The surface this binder covers is a run of helices and connecting loops, mostly in the C-terminal part of a SKP1-like protein from flowering plants. The binder has three helices and 78 residues. Structures and changes in binding all come from computation, and none is confirmed by measurement.

Target sequence: MADNKTGKKITLKSSDGEEFHVPEAAAKLSQTICNLIEDDWDQGFIPLPNVTATILSKVIEYCKKHTEAEEASKKEKSEEGSSSTAQDSSKAPAESLNEFDKNFIEVEQATLFDLILAANYLSVKGLLDLSCQKVADMIKGKSPEEIRKHFNIKNDFSPEEEEEIRRENQWAFD

Starting binder: SSRRRFRRLLRRIRKASEVFSEESDLFEAFWHLLKKIFDILKDDEDGIDGFLFVAEHFLEKVLRKAAASREEAERLRR

A model of the two together, with the target as the first chain:
């Protein structure tokens, strides 16, 4: 961020009213926000009614880190890659971003699913792919019983409530 | 088969999106996510079976919330 001298700031407002001032380049990793910017949104902020402040802050963190890495990669010309293209032989920056992603997605399951929903709503493809891969990794190699236990499904309704809902919405259930 | 159960689950989610129009964004995101996860898991038979159980449970939970919200809204309109 410090070396982004021409970066414009975009103000995002979460569903619970918290404002975030985000570099335009980072915000544009969201196709949804990119489209809003192109429509000359003029309220001084872009409202995101489907994303809480807690989740939005994490999405912004992801977008900032990936934008910084992308811009750093562009500044390093081929000269440093002495034998190949800079992207192909990128050293610590590419490994650092992979480490960032790995640590970034180590979150509680509820947060993980909220990130999936937010990434889908905001059309942040890299975050959606990262989050879906994490769910798949949690599932691979486990028995069905292990998967059930791992996700720790808790039932917020009584058996009677479940039966009533099932009867009323039979068309939606087996 | 697991593919048959998966397709049935996708149809149920799509129908839920049509019935609960105020929650359609949620159900469409859920449909998309299930599809991506199943594409990743396609060769993991036990993974698919386990995840189908989790996905069906989650759908039930979301449907309960959507139905309760609809009932309360209808009650307030009276």
């Amino acid at each position: 961020m410090a070396d982004n001298k021409t970066g414009k700031k975009i103000t995002l407002k979460s569903s619970d009213g918290e404002e975030f001032h985000v570099p335009e380049a980072a915000a544009k990793l969201s196709q949804t926000i990119c489209n809003l910017i192109e429509d000359d949104w003029d309220q001084g902020f872009i409202p995101l009614p489907n994303v809480t402040a807690t989740i939005l802050s994490k999405v912004i963190e992801y977008c900032k880190k990936h934008t910084e890495a992308e811009e750093a990669s562009k500044k390093e010309k081929s000269e440093e890659g002495s034998s190949s293209t800079a992207q192909d032989s990128s050293k610590a920056p590419a490994e650092s971003l992979n480490e960032f992603d790995k640590n970034f997605i180590e979150v509680e399951q509820a947060t993980l699913f909220d990130l999936i929903l937010a990434a889908n709503y905001l059309s942040v493809k890299g975050l959606l792919d990262l989050s879906c891969q994490k769910v798949a990794d949690m599932i691979k190699g486990k028995s069905p019983e292990e998967i059930r236990k791992h996700f720790n499904i808790k039932n917020d309704f009584s058996p009677e409530e479940e039966e009533e809902i099932r009867r009323e919405n039979q068309w939606a259930f087996d | 088969s697991s593919r048959r159960r998966f397709r049935r689950l996708l149809r149920r989610i799509r129908k839920a999106s049509e019935v609960f129009s105020e929650e359609s964004d949620l159900f469409e995101a859920f449909w998309h996510l299930l599809k991506k996860i199943f594409d990743i898991l396609k060769d993991d038979e036990d993974g698919i079976d386990g995840f189908l159980f989790v996905a069906e449970h989650f759908l039930e939970k979301v449907l309960r919330k959507a139905a309760a919200s609809r009932e309360e809204a209808e009650r307030l309109r009276r």

Edits always refer to the binder, and residues numbered above 78 always belong to the target. Each variant is built on and compared with the reference, the best design so far, which is initially the starting binder.

What happens when R12E, L41F, F51R and L63I are made together?

Prediction: The variant ranks far lower, with no reliable pose. In the reference, binder R12 hydrogen-bonds to the backbone of target A172, L63 rests against that same alanine, and L41 and F51 meet I139. Reversing one charge and placing another beside a hydrophobic residue could both be costly, but the four edits cannot be separated.

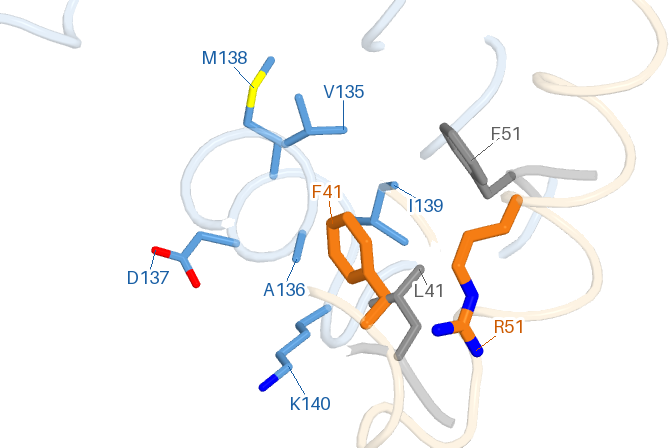
L41F and F51R, laid onto the earlier design's pose near target V135, A136 and I139, with old side chains gray, new ones orange and target residues blue. These views use one predicted model apiece and draw its polar contacts as dashes; the text goes by what most predictions agree on, which may be fewer bonds.

How does the binder fare with D25W, K36I, F58Q and E60R?

Prediction: The modelled interaction gets stronger, and this becomes the reference. Binder W25 lies against target N50, which the aspartate only grazed. I36 keeps the lysine's contacts with L128 and C132, giving up a salt bridge to D129 but removing a positive charge near K125. Q58 brushes I153, and position 60 loses its salt bridge to R166. Better nonpolar packing may outweigh the lost charge pairs.

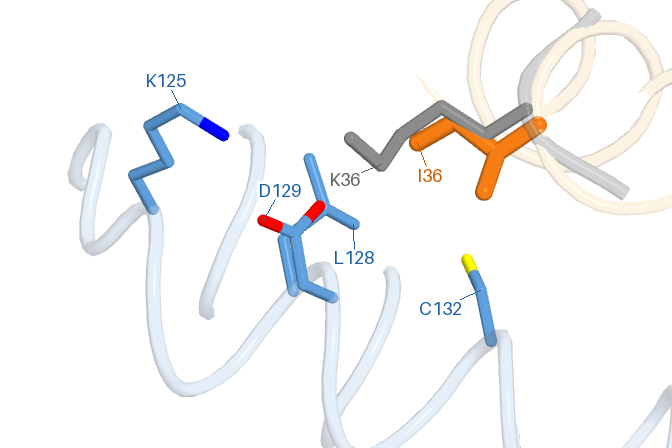
K36I beside target K125, L128, D129 and C132.

What follows from L26H and F51L?

Prediction: The design ranks much lower. Binder L26 sat against target L117 and F51 against I139, and both replacements only skim those partners. A more polar side chain at 26 and a smaller one at 51 probably loosen two hydrophobic contacts at once.

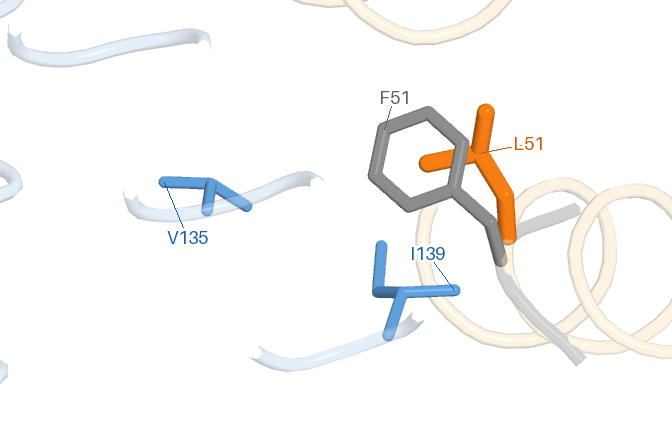
F51L beside target V135 and I139.

Where do K15W and W25T leave the design?

Prediction: Far below the reference, without a dependable pose. Binder K15 lay against target W171, and W25 against N50. Tryptophan may be too bulky to replace the flexible lysine, while threonine has little of tryptophan's reach. Either could be responsible.

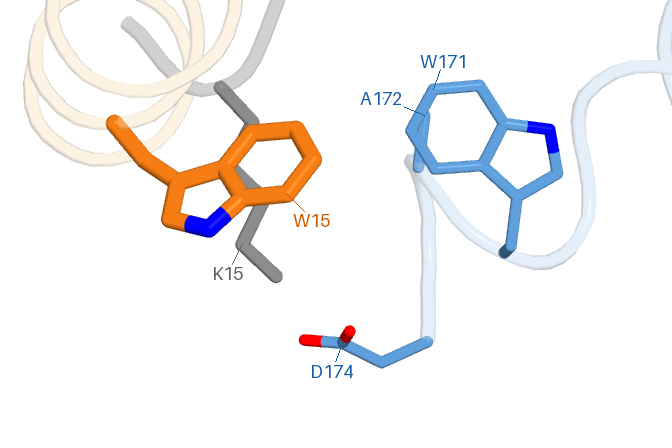
K15W near target W171, A172 and D174.

What is the effect of A16I with A29H?

Prediction: The ranking drops sharply, and no trustworthy pose emerges. Both alanines touched the target, A16 at W171 and A29 at L117 and N120. A methyl group that already reaches its partner leaves little spare room, so crowding is a plausible cause.

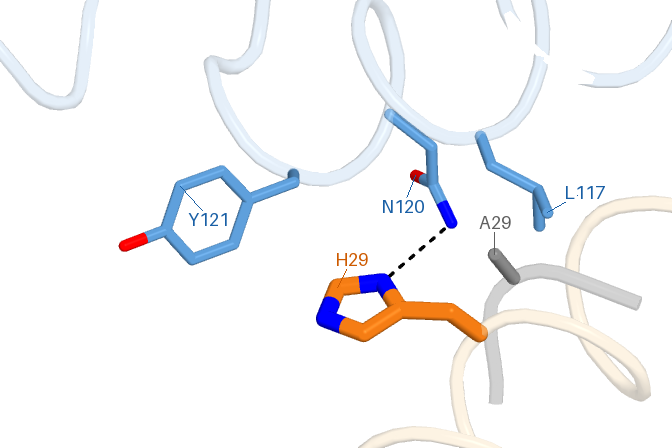
A29H near target L117, N120 and Y121.

How do R12F, F20V, D44S and D46N act together?

Prediction: This variant ranks far lower and has no convincing pose. Phenylalanine cannot make binder R12's side-chain hydrogen bond to target A172, and valine offers W171 less surface than F20 did. The other edits remove negative charges near G141 and P144. Which loss matters most is unresolved.

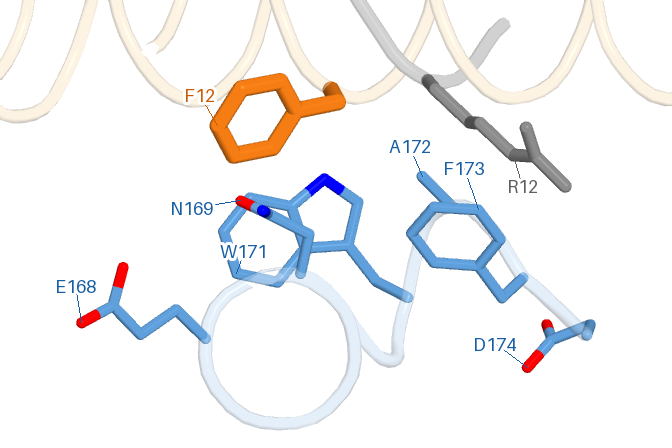
R12F near target W171, A172, F173 and D174.

What comes of G47R, D49E, F53L and R60K, all in helix 3?

Prediction: A steep fall in rank, with the pose left uncertain. Binder G47 lay just within reach of target I139, K142 and I147, where arginine may not fit. D49 met P144, and F53 lay against R148 and I153, contacts that a change of shape could disturb. R60 had only glancing contacts.

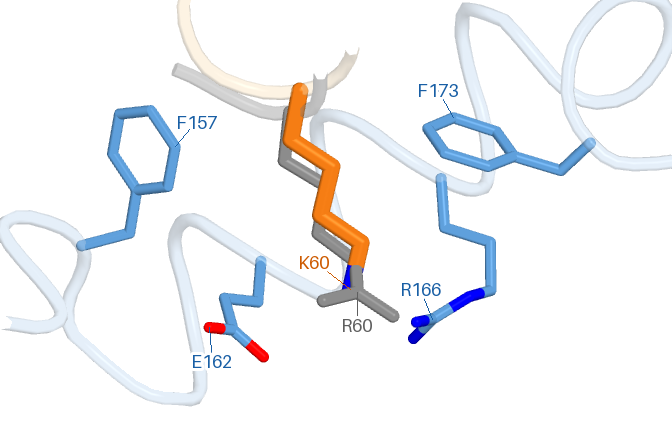
R60K near target F157, E162, R166 and F173.

What if the edits are L33Q, L41A, R64K and E71D?

Prediction: The modelled interaction is essentially unchanged, and the reference stays. Binder Q33 still meets target F113 and I116. A41 retains only a light touch on I139, while F51 gains contacts with V135 and F151, perhaps compensating. K64 stays against F157 and I165 but lacks arginine's salt bridge to E161. Position 71 makes no lasting contact.

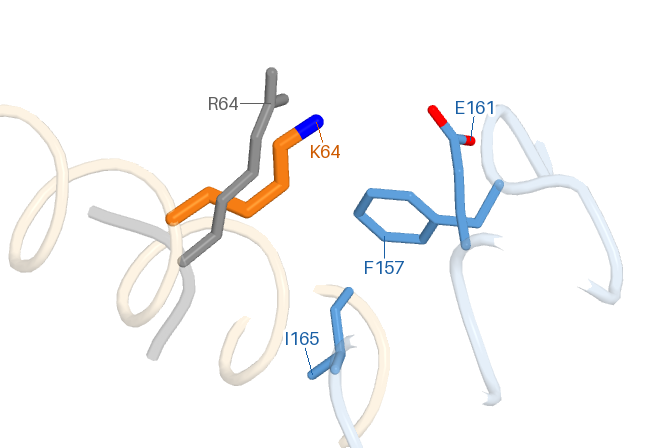
R64K beside target F157, E161 and I165.

How does the pair D46E and E71A compare?

Prediction: The modelled interaction gets weaker. Binder E46 meets target P144 as the aspartate did, position 71 stays out of contact, and L63 loses F173. The contacts offer no clear cause, though aspartate often stabilizes the start of a helix, where residue 46 sits, better than glutamate does.

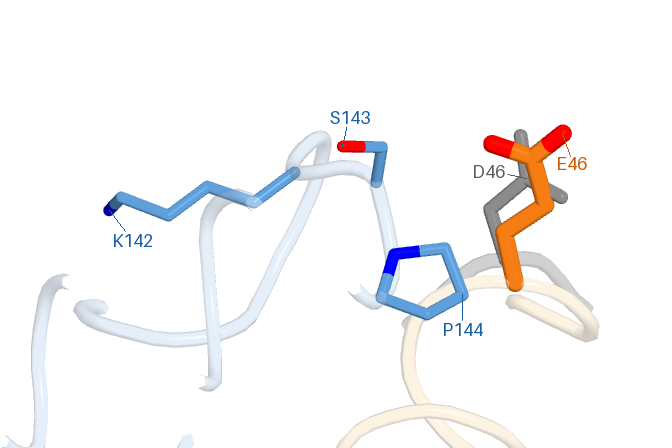
D46E beside target K142, S143 and P144.

What do G50P and E71Q do?

Prediction: They send the design far down the ranking, with no reliable pose. Binder G50 sits within helix 3, just touching target P144 and I147. Proline lacks the backbone hydrogen that a helix needs and adds bulk here, making it a likelier cause than the edit at 71, away from the interface.

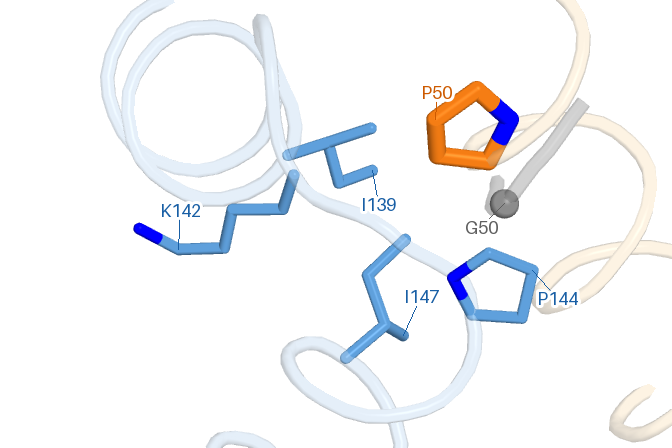
G50P near target I139, K142, P144 and I147.

How do K15I, G50L, F53I and V54F turn out?

Prediction: The variant ranks lower. Binder I15 keeps target W171, L50 presses against P144 and I147, and F54 reaches F113, V135 and I139 as well as F151. However, I53 only brushes R148 and I153, D46 and D49 lose P144, and F51 loses I139. The added bulk seems to gain contacts at its neighbours' expense.

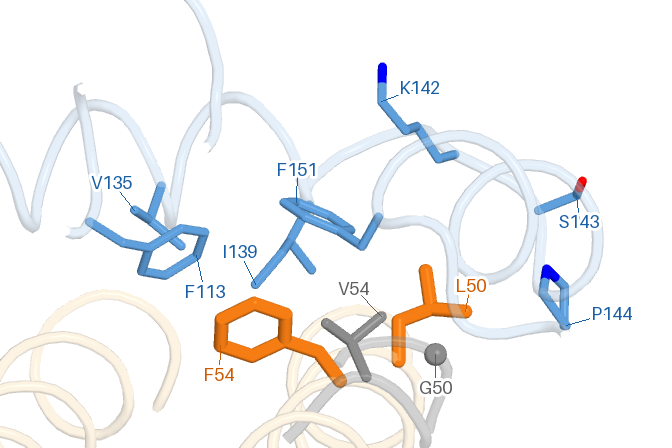
V54F and G50L among target F113, V135, I139, P144 and F151.

What changes with E28D and V62L?

Prediction: The design ranks higher, and both edits are carried forward. Binder residue 28 only grazes target N120 before and after, and residue 62 has no steady partner in either form. The contacts do not explain the gain; leucine's greater preference for helices might help.

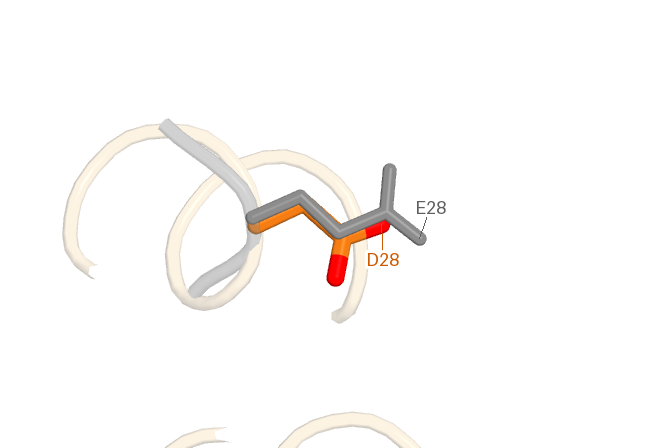
E28D, with no target residue close enough to be drawn.

What is the result of I37L and I40T in helix 2?

Prediction: The modelled interaction gets much weaker. Binder L37 keeps target V135 but trades C132 for A136 and I139. The smaller, polar T40 keeps A136 and loses Q133. Nearby, H32 loses its hydrogen bond to N120 and I36 loses L128, suggesting that the helix sits less well.

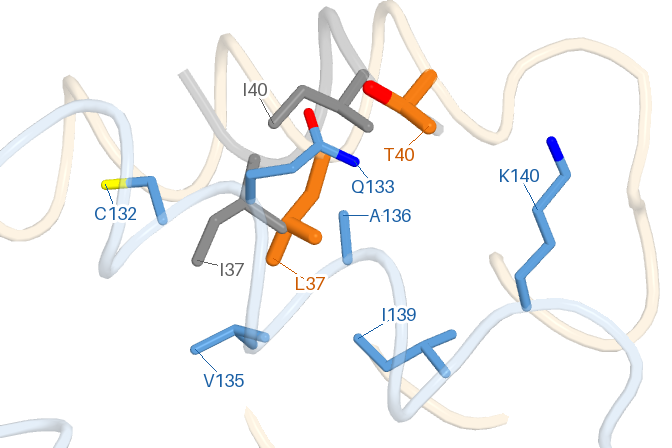
I37L and I40T beside target C132, Q133, V135, A136 and I139.

How does the binder respond to R12L, W25S, A29Y and K61V?

Prediction: It ranks far lower, with no credible pose. Binder position 12 again loses the side chain that bonds to target A172, position 25 loses its ring against N50, and position 29 receives a bulky group facing L117 and N120. Valine also shortens the side chain that met F157. These echo earlier losses without isolating a cause.

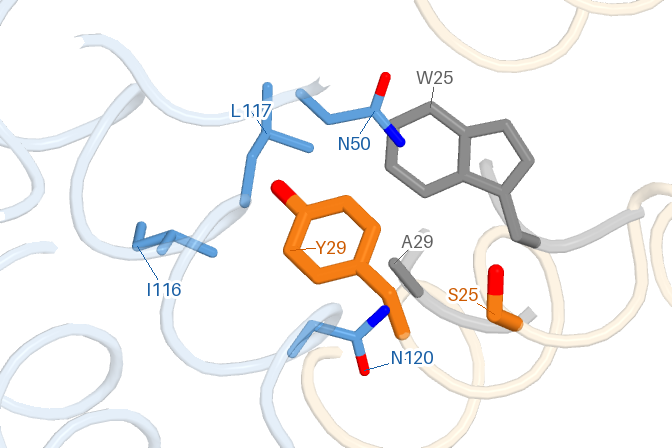
A29Y and W25S near target N50, I116, L117 and N120.

What about D44N together with D46E?

Prediction: The modelled interaction weakens. Binder N44, in the loop before helix 3, skims target K140 and G141 much as the aspartate did, and E46 still meets P144. These contacts explain little, but both variants containing D46E rank lower, which casts suspicion on that edit.

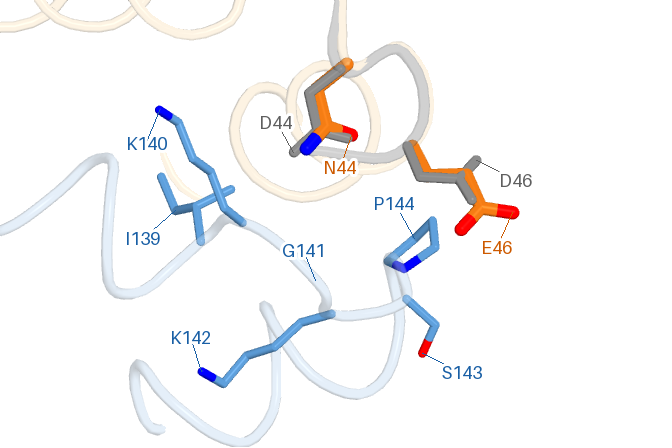
D46E and D44N beside target K140, G141, K142 and P144.

What happens with A29G, I40L, K65R and S69L?

Prediction: The modelled interaction gets stronger, giving a new reference. Binder R65 forms a salt bridge to target D114, where lysine had no steady partner. L40 keeps Q133 and A136, and L69 makes no lasting contact. G29 touches the target only lightly, while W25 gains L117 and a hydrogen bond to N50, F30 gains F113, and L26 loses L117. Glycine may let helix 2 settle differently, though the credit belongs to the set.

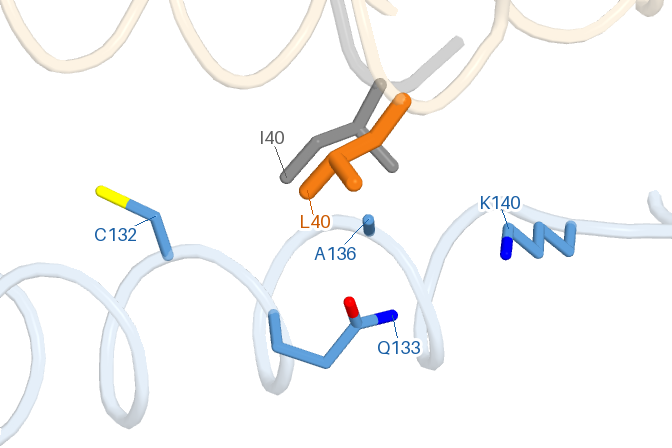
I40L beside target C132, Q133, A136 and K140.

Where do V19R and L33A place the design?

Prediction: It ranks higher and replaces the reference. Binder R19 lies against target W171 as valine did, and arginine's flat, charged end can suit an aromatic ring. A33 gives up most of leucine's contact with F113, I116, C132 and V135, yet L41 gains A136 and D44 regains a hydrogen bond to the G141 backbone. The smaller residue may let the far end of helix 2 sit closer.

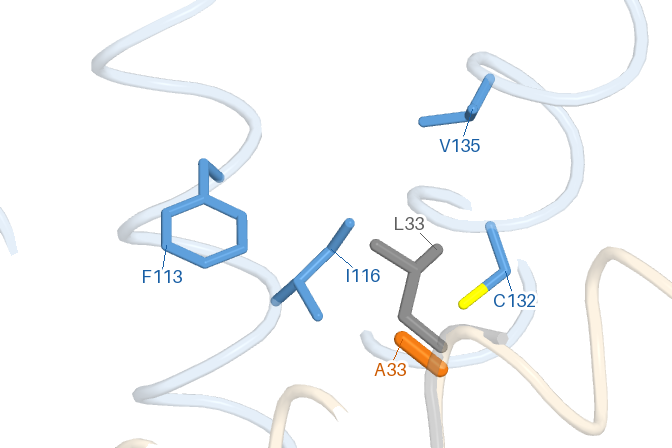
L33A beside target F113, I116, C132 and V135.

What do K15R and H32A bring?

Prediction: The ranking is about level, so the reference stays. Binder R15 remains against target W171 and exchanges a salt bridge to D174 for a hydrogen bond to the W171 backbone. A32 loses histidine's hydrogen bond to N120 and its contact with L128. The changes may offset each other, or each may matter little.

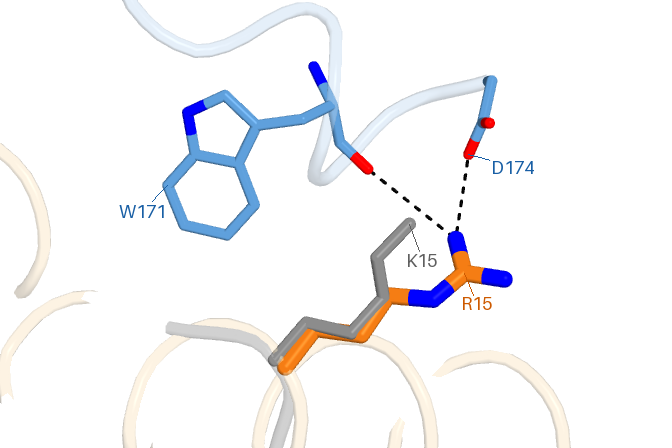
K15R beside target W171 and D174.

The best design overall carries V19R, D25W, E28D, A29G, L33A, K36I, I40L, F58Q, E60R, V62L, K65R and S69L. It ranks far higher than the start, and its interface is predicted with confidence.

Final binder: SSRRRFRRLLRRIRKASERFSEESWLFDGFWHALKIIFDLLKDDEDGIDGFLFVAEHQLRKLLRRAAALREEAERLRR

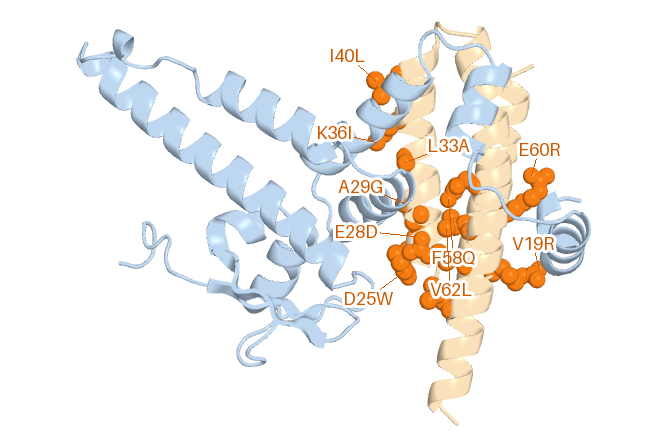
The whole final complex, with the target pale blue, the binder pale orange and side chains that differ from the start shown as orange spheres.

The predictions favor a binder that covers three regions, although the grouped edits leave individual roles inferred. At the target's C-terminal tip, they favor surrounding W171 with lysine or arginine at 15, a small A16, R19 and an aromatic F20. R12 bonds to the A172 backbone, and every variant replacing it ranks far lower.

Along helix 2, they favor tryptophan at 25 against target N50 and L117, glycine or alanine at 29, and aliphatic I36, I37 and L40 along the stretch from L128 to A136. Positions 33 and 41 can accept smaller side chains.

On helix 3, they favor aspartate at 46 beside target P144, glycine at 50, and phenylalanines at 51 and 53 against I139 and R148. In the final model, binder F30, Q58 and L62 gather around target F113, and R65 pairs with D114.

The predictions count against bulk at 16, 29, 47 and 50, proline within helix 3, small polar residues at 25 and 40, and glutamate at 46. They favor side chains that leave room for their neighbours' contacts over simply adding hydrophobic surface.